Interviewer: What is the target?

Designer: A DUF7342 family protein from Halomicroarcula marina, possibly just one domain of it.

Interviewer: And the site? We start with a 69-residue minibinder and these sequences.

Target: MVSSVHESVQADPNWVTLLENVYGASETDRRVFAVIADLDGPVTVDEIAERIHRHRSTVSRSLTRLVDAGLIERMTRDDSGPSYRYVYRMRDADALADEMHRLLSAWYVRMDERIGEFARQSA

Starting binder: SKREEMEDQIARIDAELERVEDEDAREFLRKRRGIIEQLLAVGPENSVASRLWDEVNPDIEAFLARLNQ

Backbone model:
Amino acid sequence: MVSSVHESVQADPNWVTLLENVYGASETDRRVFAVIADLDGPVTVDEIAERIHRHRSTVSRSLTRLVDAGLIERMTRDDSGPSYRYVYRMRDADALADEMHRLLSAWYVRMDERIGEFARQSA
Amino acid sequence: SKREEMEDQIARIDAELERVEDEDAREFLRKRRGIIEQLLAVGPENSVASRLWDEVNPDIEAFLARLNQ
């Protein structure tokens, strides 16, 4: 049985640790990310704000941070109206996992160095 | 660009690895080279990769400056 990414984000505290420590994700960022994973499709800022009971502006800023960090993707909805909307969804799982591995590896080496610096200063 | 900075720093590290014999210095350089490679693979446009680069690169510059003394 294969667990989906959205189920892992909600049930596994190690996902919270990864998002918080490696990605610098705030509580709001993690909630927005989890909702996108759970909804399994492109969603608008208004749909997310309604789901988590937060102001639209707060959710919009969170979505920008999540897109910039590479955790989700932003798309333009293609319709015939005079204006368009941004929609958001999970990235391809394999591509995201590959990036997560690389960033975690770099983060770990940096943290290992900080531990070494502490030991040298304490001597 | 940050991509060019990262690539230039790898080249500088590789040059130092050809001449530096001290194992502690070599390990420092190898670890930092590995970090830069991971960040390049993600891409400097990624905000996390960009932040990690900004945190790592000053330490590398300081270390390289000490090696030239």

Designer: The site is mostly helical: the target's Glu99 to Arg120 stretch, plus patches around Tyr23 and Ala69. Every structure and effect on binding here comes from computation, with no experiment behind it. Each mutant is compared with the parent sequence, the best design so far.

Interviewer: What does R32H/R51D do?

Designer: It ranks far worse. Binder Arg32 in helix 2 loses the charge behind its salt bridge to target Glu113, and Arg51 in helix 3, which hydrogen-bonds to the target's Val22 backbone, turns acidic. No reliable complex is predicted.

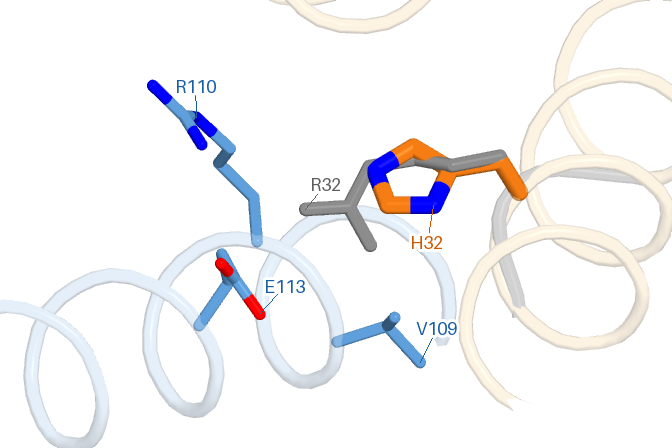
R32H is overlaid on the parent's pose near Val109, Arg110 and Glu113, with the old side chain gray, the new orange and target residues blue. Throughout, dashed lines are the polar contacts of just the one model drawn; some don't hold up in repeat predictions, and the text doesn't count them.

Interviewer: And S47N/L52A?

Designer: A much poorer predicted binder, with uncertain placement. In the parent's helix 3, Ser47 hydrogen-bonds to the target backbone at Asp68 and Ala69, and Leu52 rests against target Trp107. Asparagine may crowd the first spot, or alanine underfill the second.

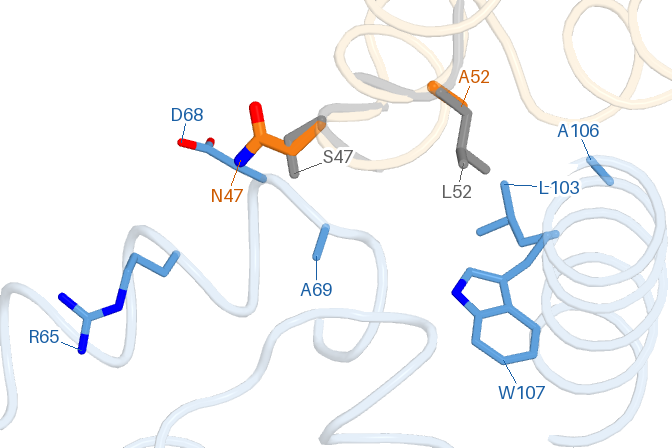
S47N/L52A is overlaid on the parent's pose near Asp68, Ala69 and Trp107.

Interviewer: How about E4R/N46S?

Designer: It is computed to be very unfavorable, and gives no dependable model. Binder Glu4 lies outside the interface, but loop residue Asn46 hydrogen-bonds to the target's Ala69 backbone. Serine may be too short to reach.

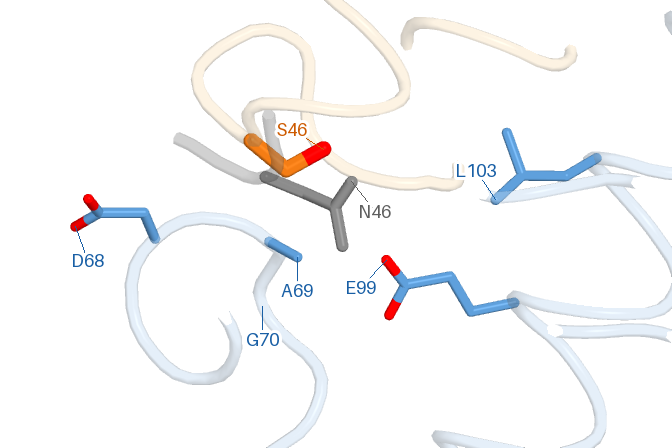
N46S is shown with target Asp68, Ala69 and Gly70.

Interviewer: What about I35M/R51L?

Designer: This is expected to hurt badly. The parent's Ile35, in helix 2, lies against target Ala106 and Val109, where methionine may be too long. Leucine's side chain cannot supply Arg51's hydrogen bond. The mutant's position is unresolved, so both reasons are inferences.

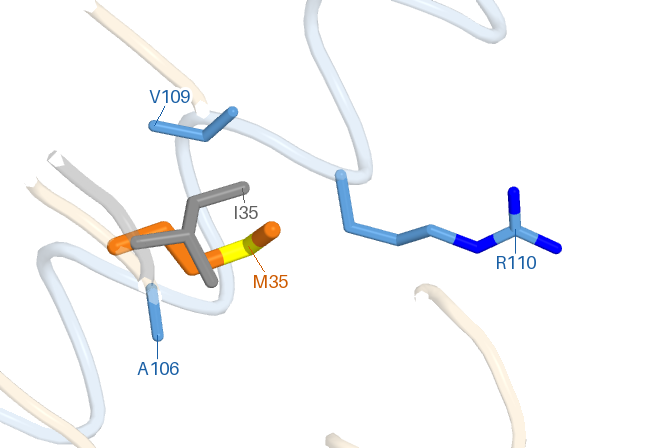
I35M is shown with target Ala106, Val109 and Arg110.

Interviewer: And E5Q/Q38N?

Designer: It ranks better and becomes the parent sequence. In binder helix 2, Asn38 touches and hydrogen-bonds to target Arg102 just as glutamine does, while position 5 stays off the interface. The contacts don't explain the gain.

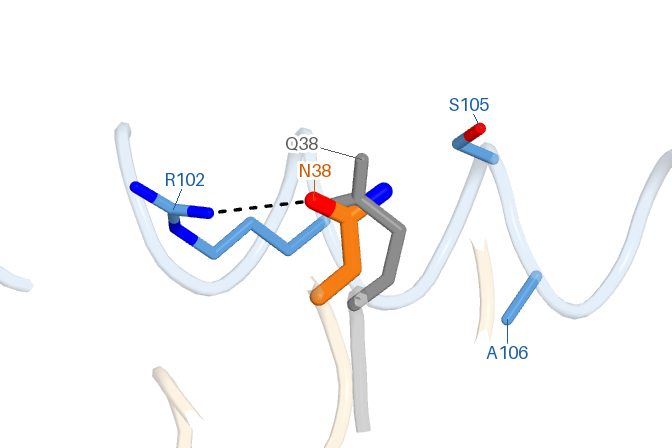
Q38N is shown with target Arg102, Ser105 and Ala106.

Interviewer: What happens with A41K/E55L?

Designer: The modelled interaction gets weaker. Binder Ala41 sits against target Arg102, so lysine brings two positive charges together, a plausible cost. Leu55 keeps Glu55's contact with target Arg110 and adds a backbone hydrogen bond, but gives up a complementary charge.

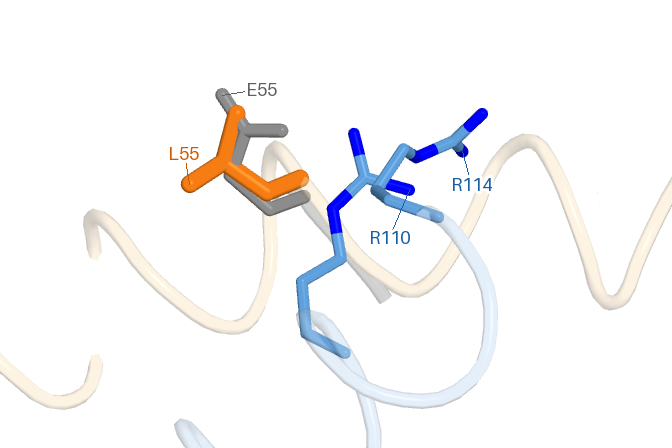
E55L is shown with target Arg110 and Arg114.

Interviewer: How does W53F/P58A fare?

Designer: It is a better predicted binder, and both edits carry forward. Neither helix 3 position engages the target, before or after. However, binder Leu39 and Leu52 now meet target Ala106, and binder Asp59 meets target Glu113. Proline disrupts helices, so replacing it may help this one settle, though phenylalanine could also contribute.

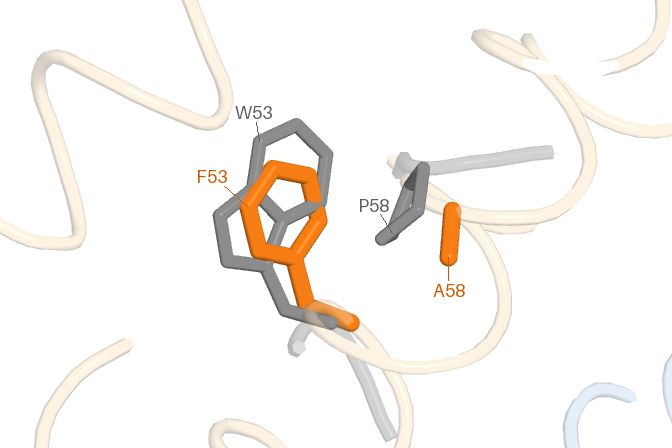
W53F/P58A is shown, with no target residue near enough to draw.

Interviewer: And L52T/R66L?

Designer: It ranks much worse. Binder Leu52 covers target Leu103, Ala106 and Trp107, whereas the smaller, polar threonine only grazes Ala106. Helix 2 loses contacts too. Removing binder Arg66's positive charge from beside target Arg120 does not make up for this.

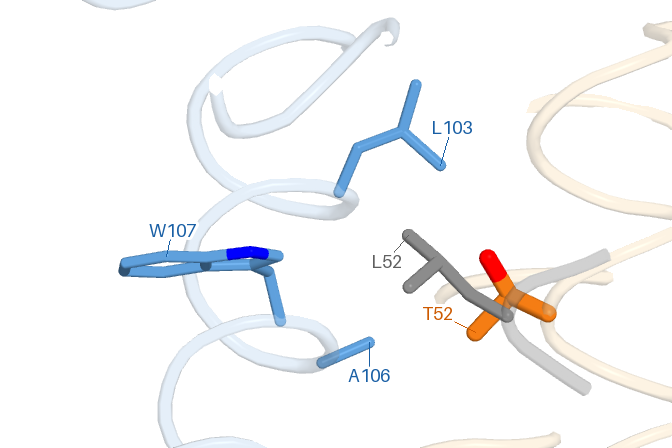
L52T is shown with target Leu103, Ala106 and Trp107.

Interviewer: What about V48F/E55V?

Designer: That is computed to be strongly unfavorable, with no trustworthy placement. Binder Val48 nestles among target Tyr23, Ala69 and Leu103, probably too snugly for a phenyl ring. Valine at 55 also cannot form this parent's salt bridge to target Arg110.

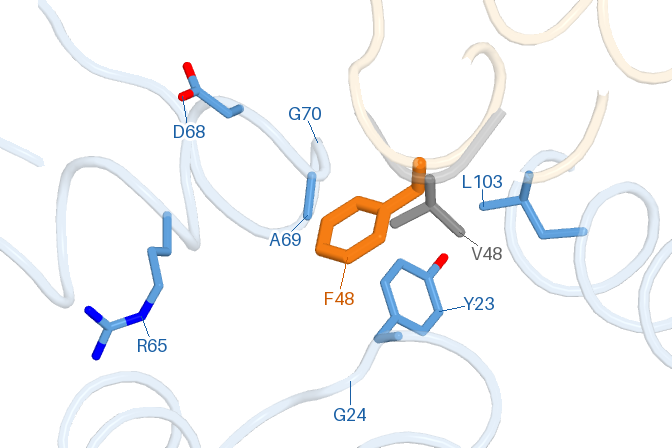
V48F is overlaid on the parent's pose near Tyr23, Ala69 and Leu103.

Interviewer: And E7R/R32Q/I35A?

Designer: It is expected to help greatly, and becomes the parent sequence. Binder Ala35 still meets target Ala106 and Val109, though no longer Ser105. Gln32 gives up arginine's salt bridge to target Glu113 and only brushes Val109, and position 7 remains off the interface.

Meanwhile, binder Phe28 reaches target Glu113, and salt bridges link binder Lys31 to Asp112 and binder Asp59 to Arg110, although Lys31 leaves target Val109 and Leu52 leaves Ala106. Smaller side chains may let helix 2 sit better, but no edit can be credited alone.

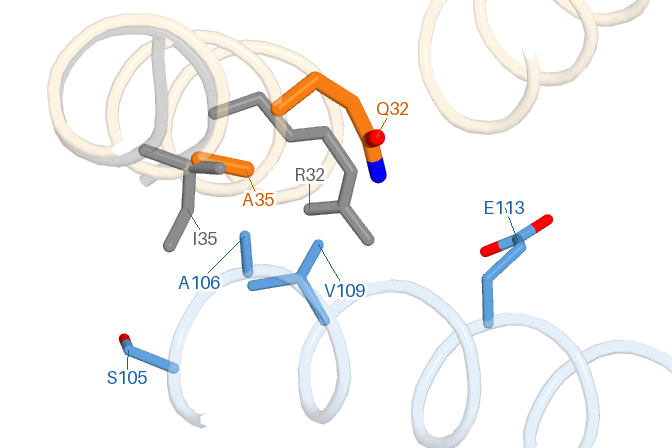
I35A and R32Q are shown with target Ala106, Val109 and Glu113.

Interviewer: What does F28N/V48L do?

Designer: It ranks worse. Binder Asn28 keeps little of phenylalanine's contact with target Glu113. Leu48 retains target Tyr23 and Leu103 but trades Ala69 for Val22, suggesting a shifted fit. A new salt bridge from binder Arg66 to Glu113 doesn't compensate.

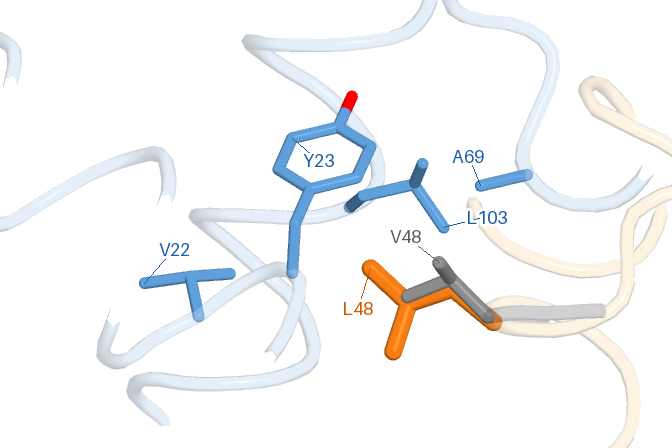
V48L is shown with target Val22, Tyr23, Ala69 and Leu103.

Interviewer: How about Q32L/L52D?

Designer: It is a far poorer predicted binder, without a credible complex. Binder Gln32 has little contact to lose, so I suspect Asp52, which would put a charge against the target's hydrophobic Leu103 and Trp107.

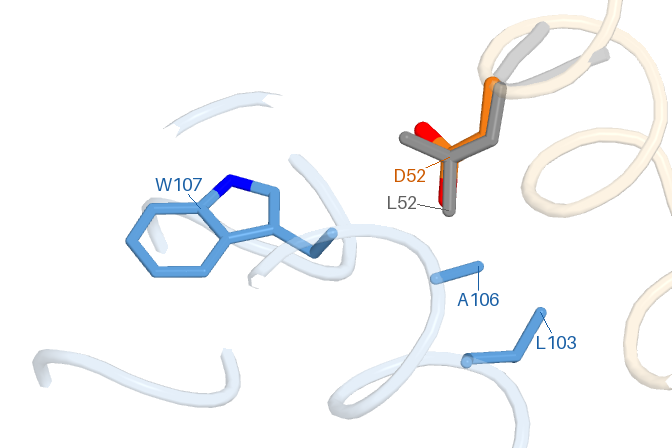
L52D is overlaid on the parent's pose near Leu103, Ala106 and Trp107.

Interviewer: And N46E/E55F?

Designer: It is expected to hurt severely, and the binder's placement is unclear. Glutamate's side chain cannot donate a hydrogen bond to the target's Ala69 backbone as Asn46's can, and phenylalanine cannot replace Glu55's salt bridge to target Arg110.

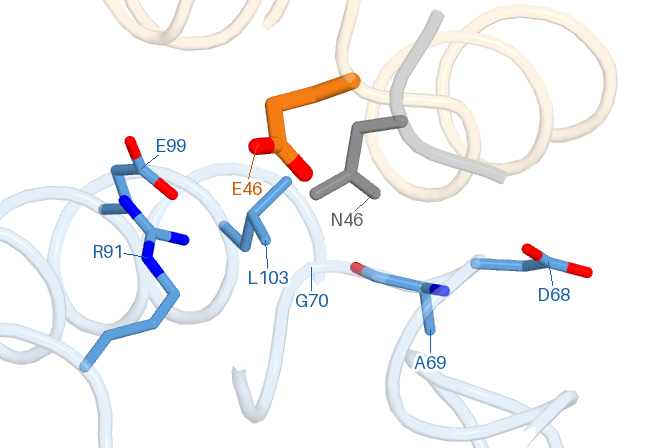
N46E is shown with target Asp68, Ala69 and Glu99.

Interviewer: What about V42S/L52M?

Designer: The modelled interaction gets much weaker. Binder Val42 spans target Glu99, Arg102 and Leu103, but serine reaches only Glu99. Binder Asn38 loses its hydrogen bond to Arg102, while Asn46 gains one to Glu99. Met52 adds target Val22 and Ala106 to leucine's contacts, so touching more residues is no guarantee.

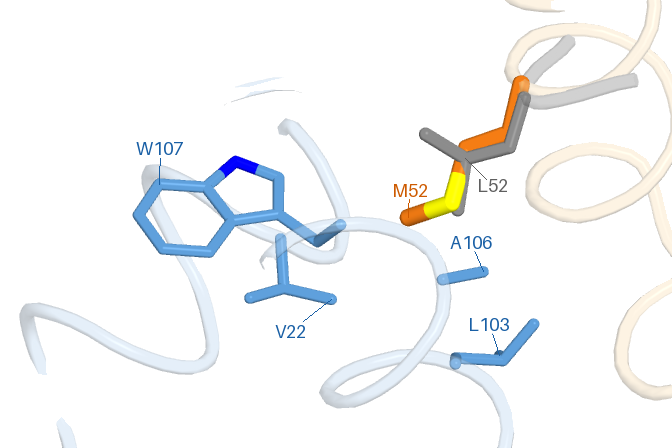
L52M is shown with target Val22, Leu103, Ala106 and Trp107.

Interviewer: And V42I/L52K?

Designer: It ranks far worse, yielding no convincing arrangement. Isoleucine preserves binder Val42's hydrophobic character with extra bulk, while Lys52 would bring charge to target Leu103 and Trp107. Lysine seems the likelier cause.

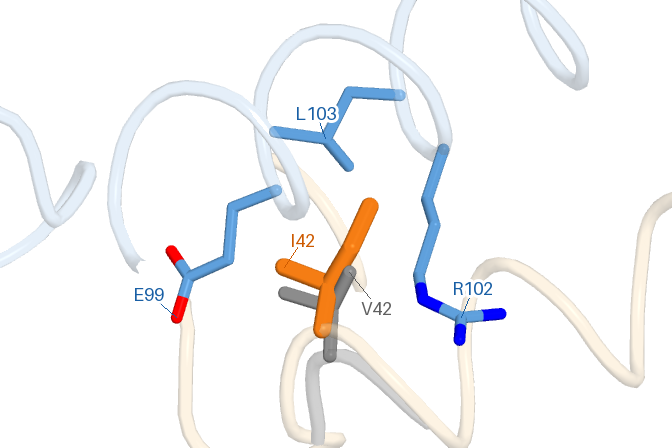
V42I is overlaid on the parent's pose near Glu99, Arg102 and Leu103.

Interviewer: How does A49E/R66E fare?

Designer: It is computed to be highly unfavorable. Binder Glu66 removes the like-charge pairing with target Arg120 but finds no lasting partner. Glu49, like alanine, only skims target Leu103, yet binder Asn46 loses its bond to the Ala69 backbone. The new charge at 49 may disturb that loop.

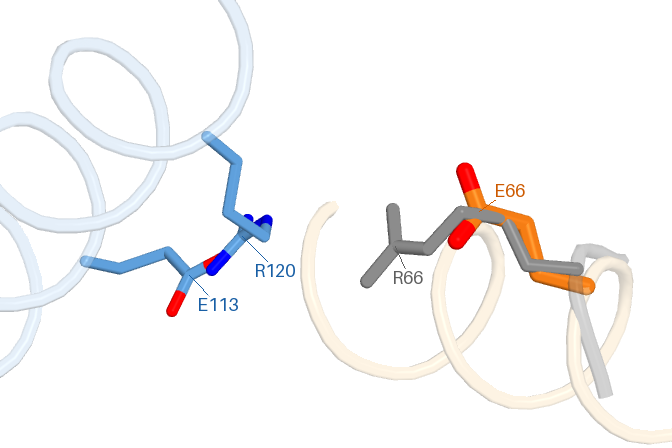
R66E is shown with target Glu113 and Arg120.

Interviewer: And L39F/A41I/R51K?

Designer: A much poorer predicted binder. Binder Phe39 and Ile41 keep their predecessors' contacts with target Ala106 and Arg102 respectively, though with more bulk. The visible loss is at 51, where lysine preserves the charge but not arginine's hydrogen bond to the target's Val22 backbone.

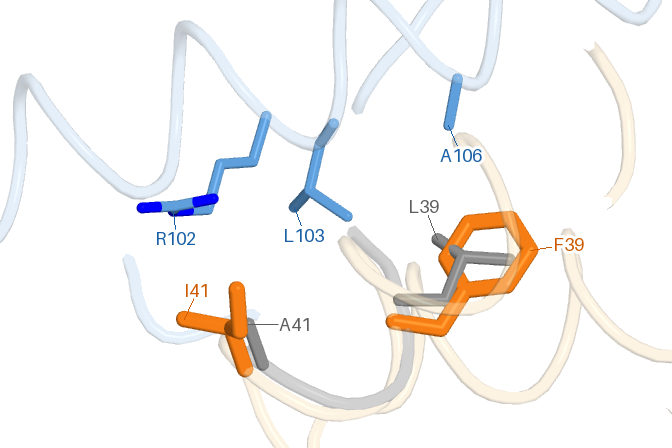
L39F and A41I are shown with target Arg102, Leu103 and Ala106.

Interviewer: Which design comes out best?

Designer: The one carrying E5Q/E7R/R32Q/I35A/Q38N/W53F/P58A. It ranks far better than the start, and its interface is predicted with confidence.

Final binder: SKREQMRDQIARIDAELERVEDEDAREFLRKQRGAIENLLAVGPENSVASRLFDEVNADIEAFLARLNQ

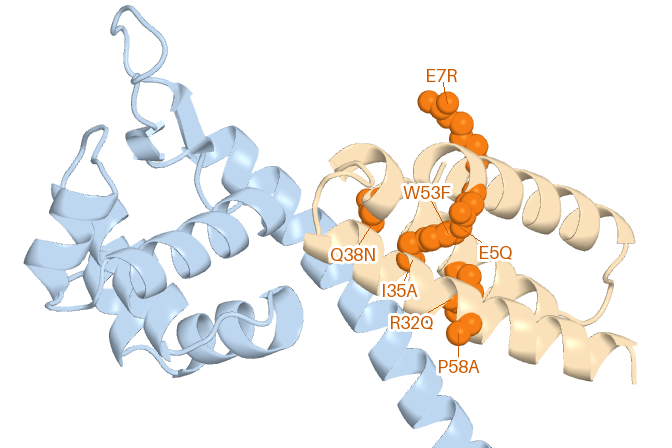
The final complex shows the target in pale blue, the binder in pale orange and side chains changed from the start as orange spheres.

Interviewer: So what does this target want from a binder?

Designer: Edits always come in combination, so preferences at single positions are inferred. The predictions favor a modestly sized hydrophobic center: binder Val42, Val48 and Leu52 around target Leu103, with Val48 also meeting Tyr23 and Leu52 meeting Trp107. Along helix 2, they favor small Ala35 against target Ala106 and Val109, Leu39 against Ala106, Ala41 and Asn38 beside Arg102, and aromatic Phe28 against Glu113.

Around that center, they favor hydrogen bonds from binder Asn46, Ser47 and Arg51 to the target backbone at Ala69, Asp68 and Val22. Complementary charges complete the interface: binder Lys31 with Asp112, Glu55 with Arg110, and Asp59 with Arg110 and Arg114.

They argue against charged, polar or undersized replacements for binder Leu52, extra bulk at 48, positive charge at 41, and giving up the backbone hydrogen bonds or the acid at 55.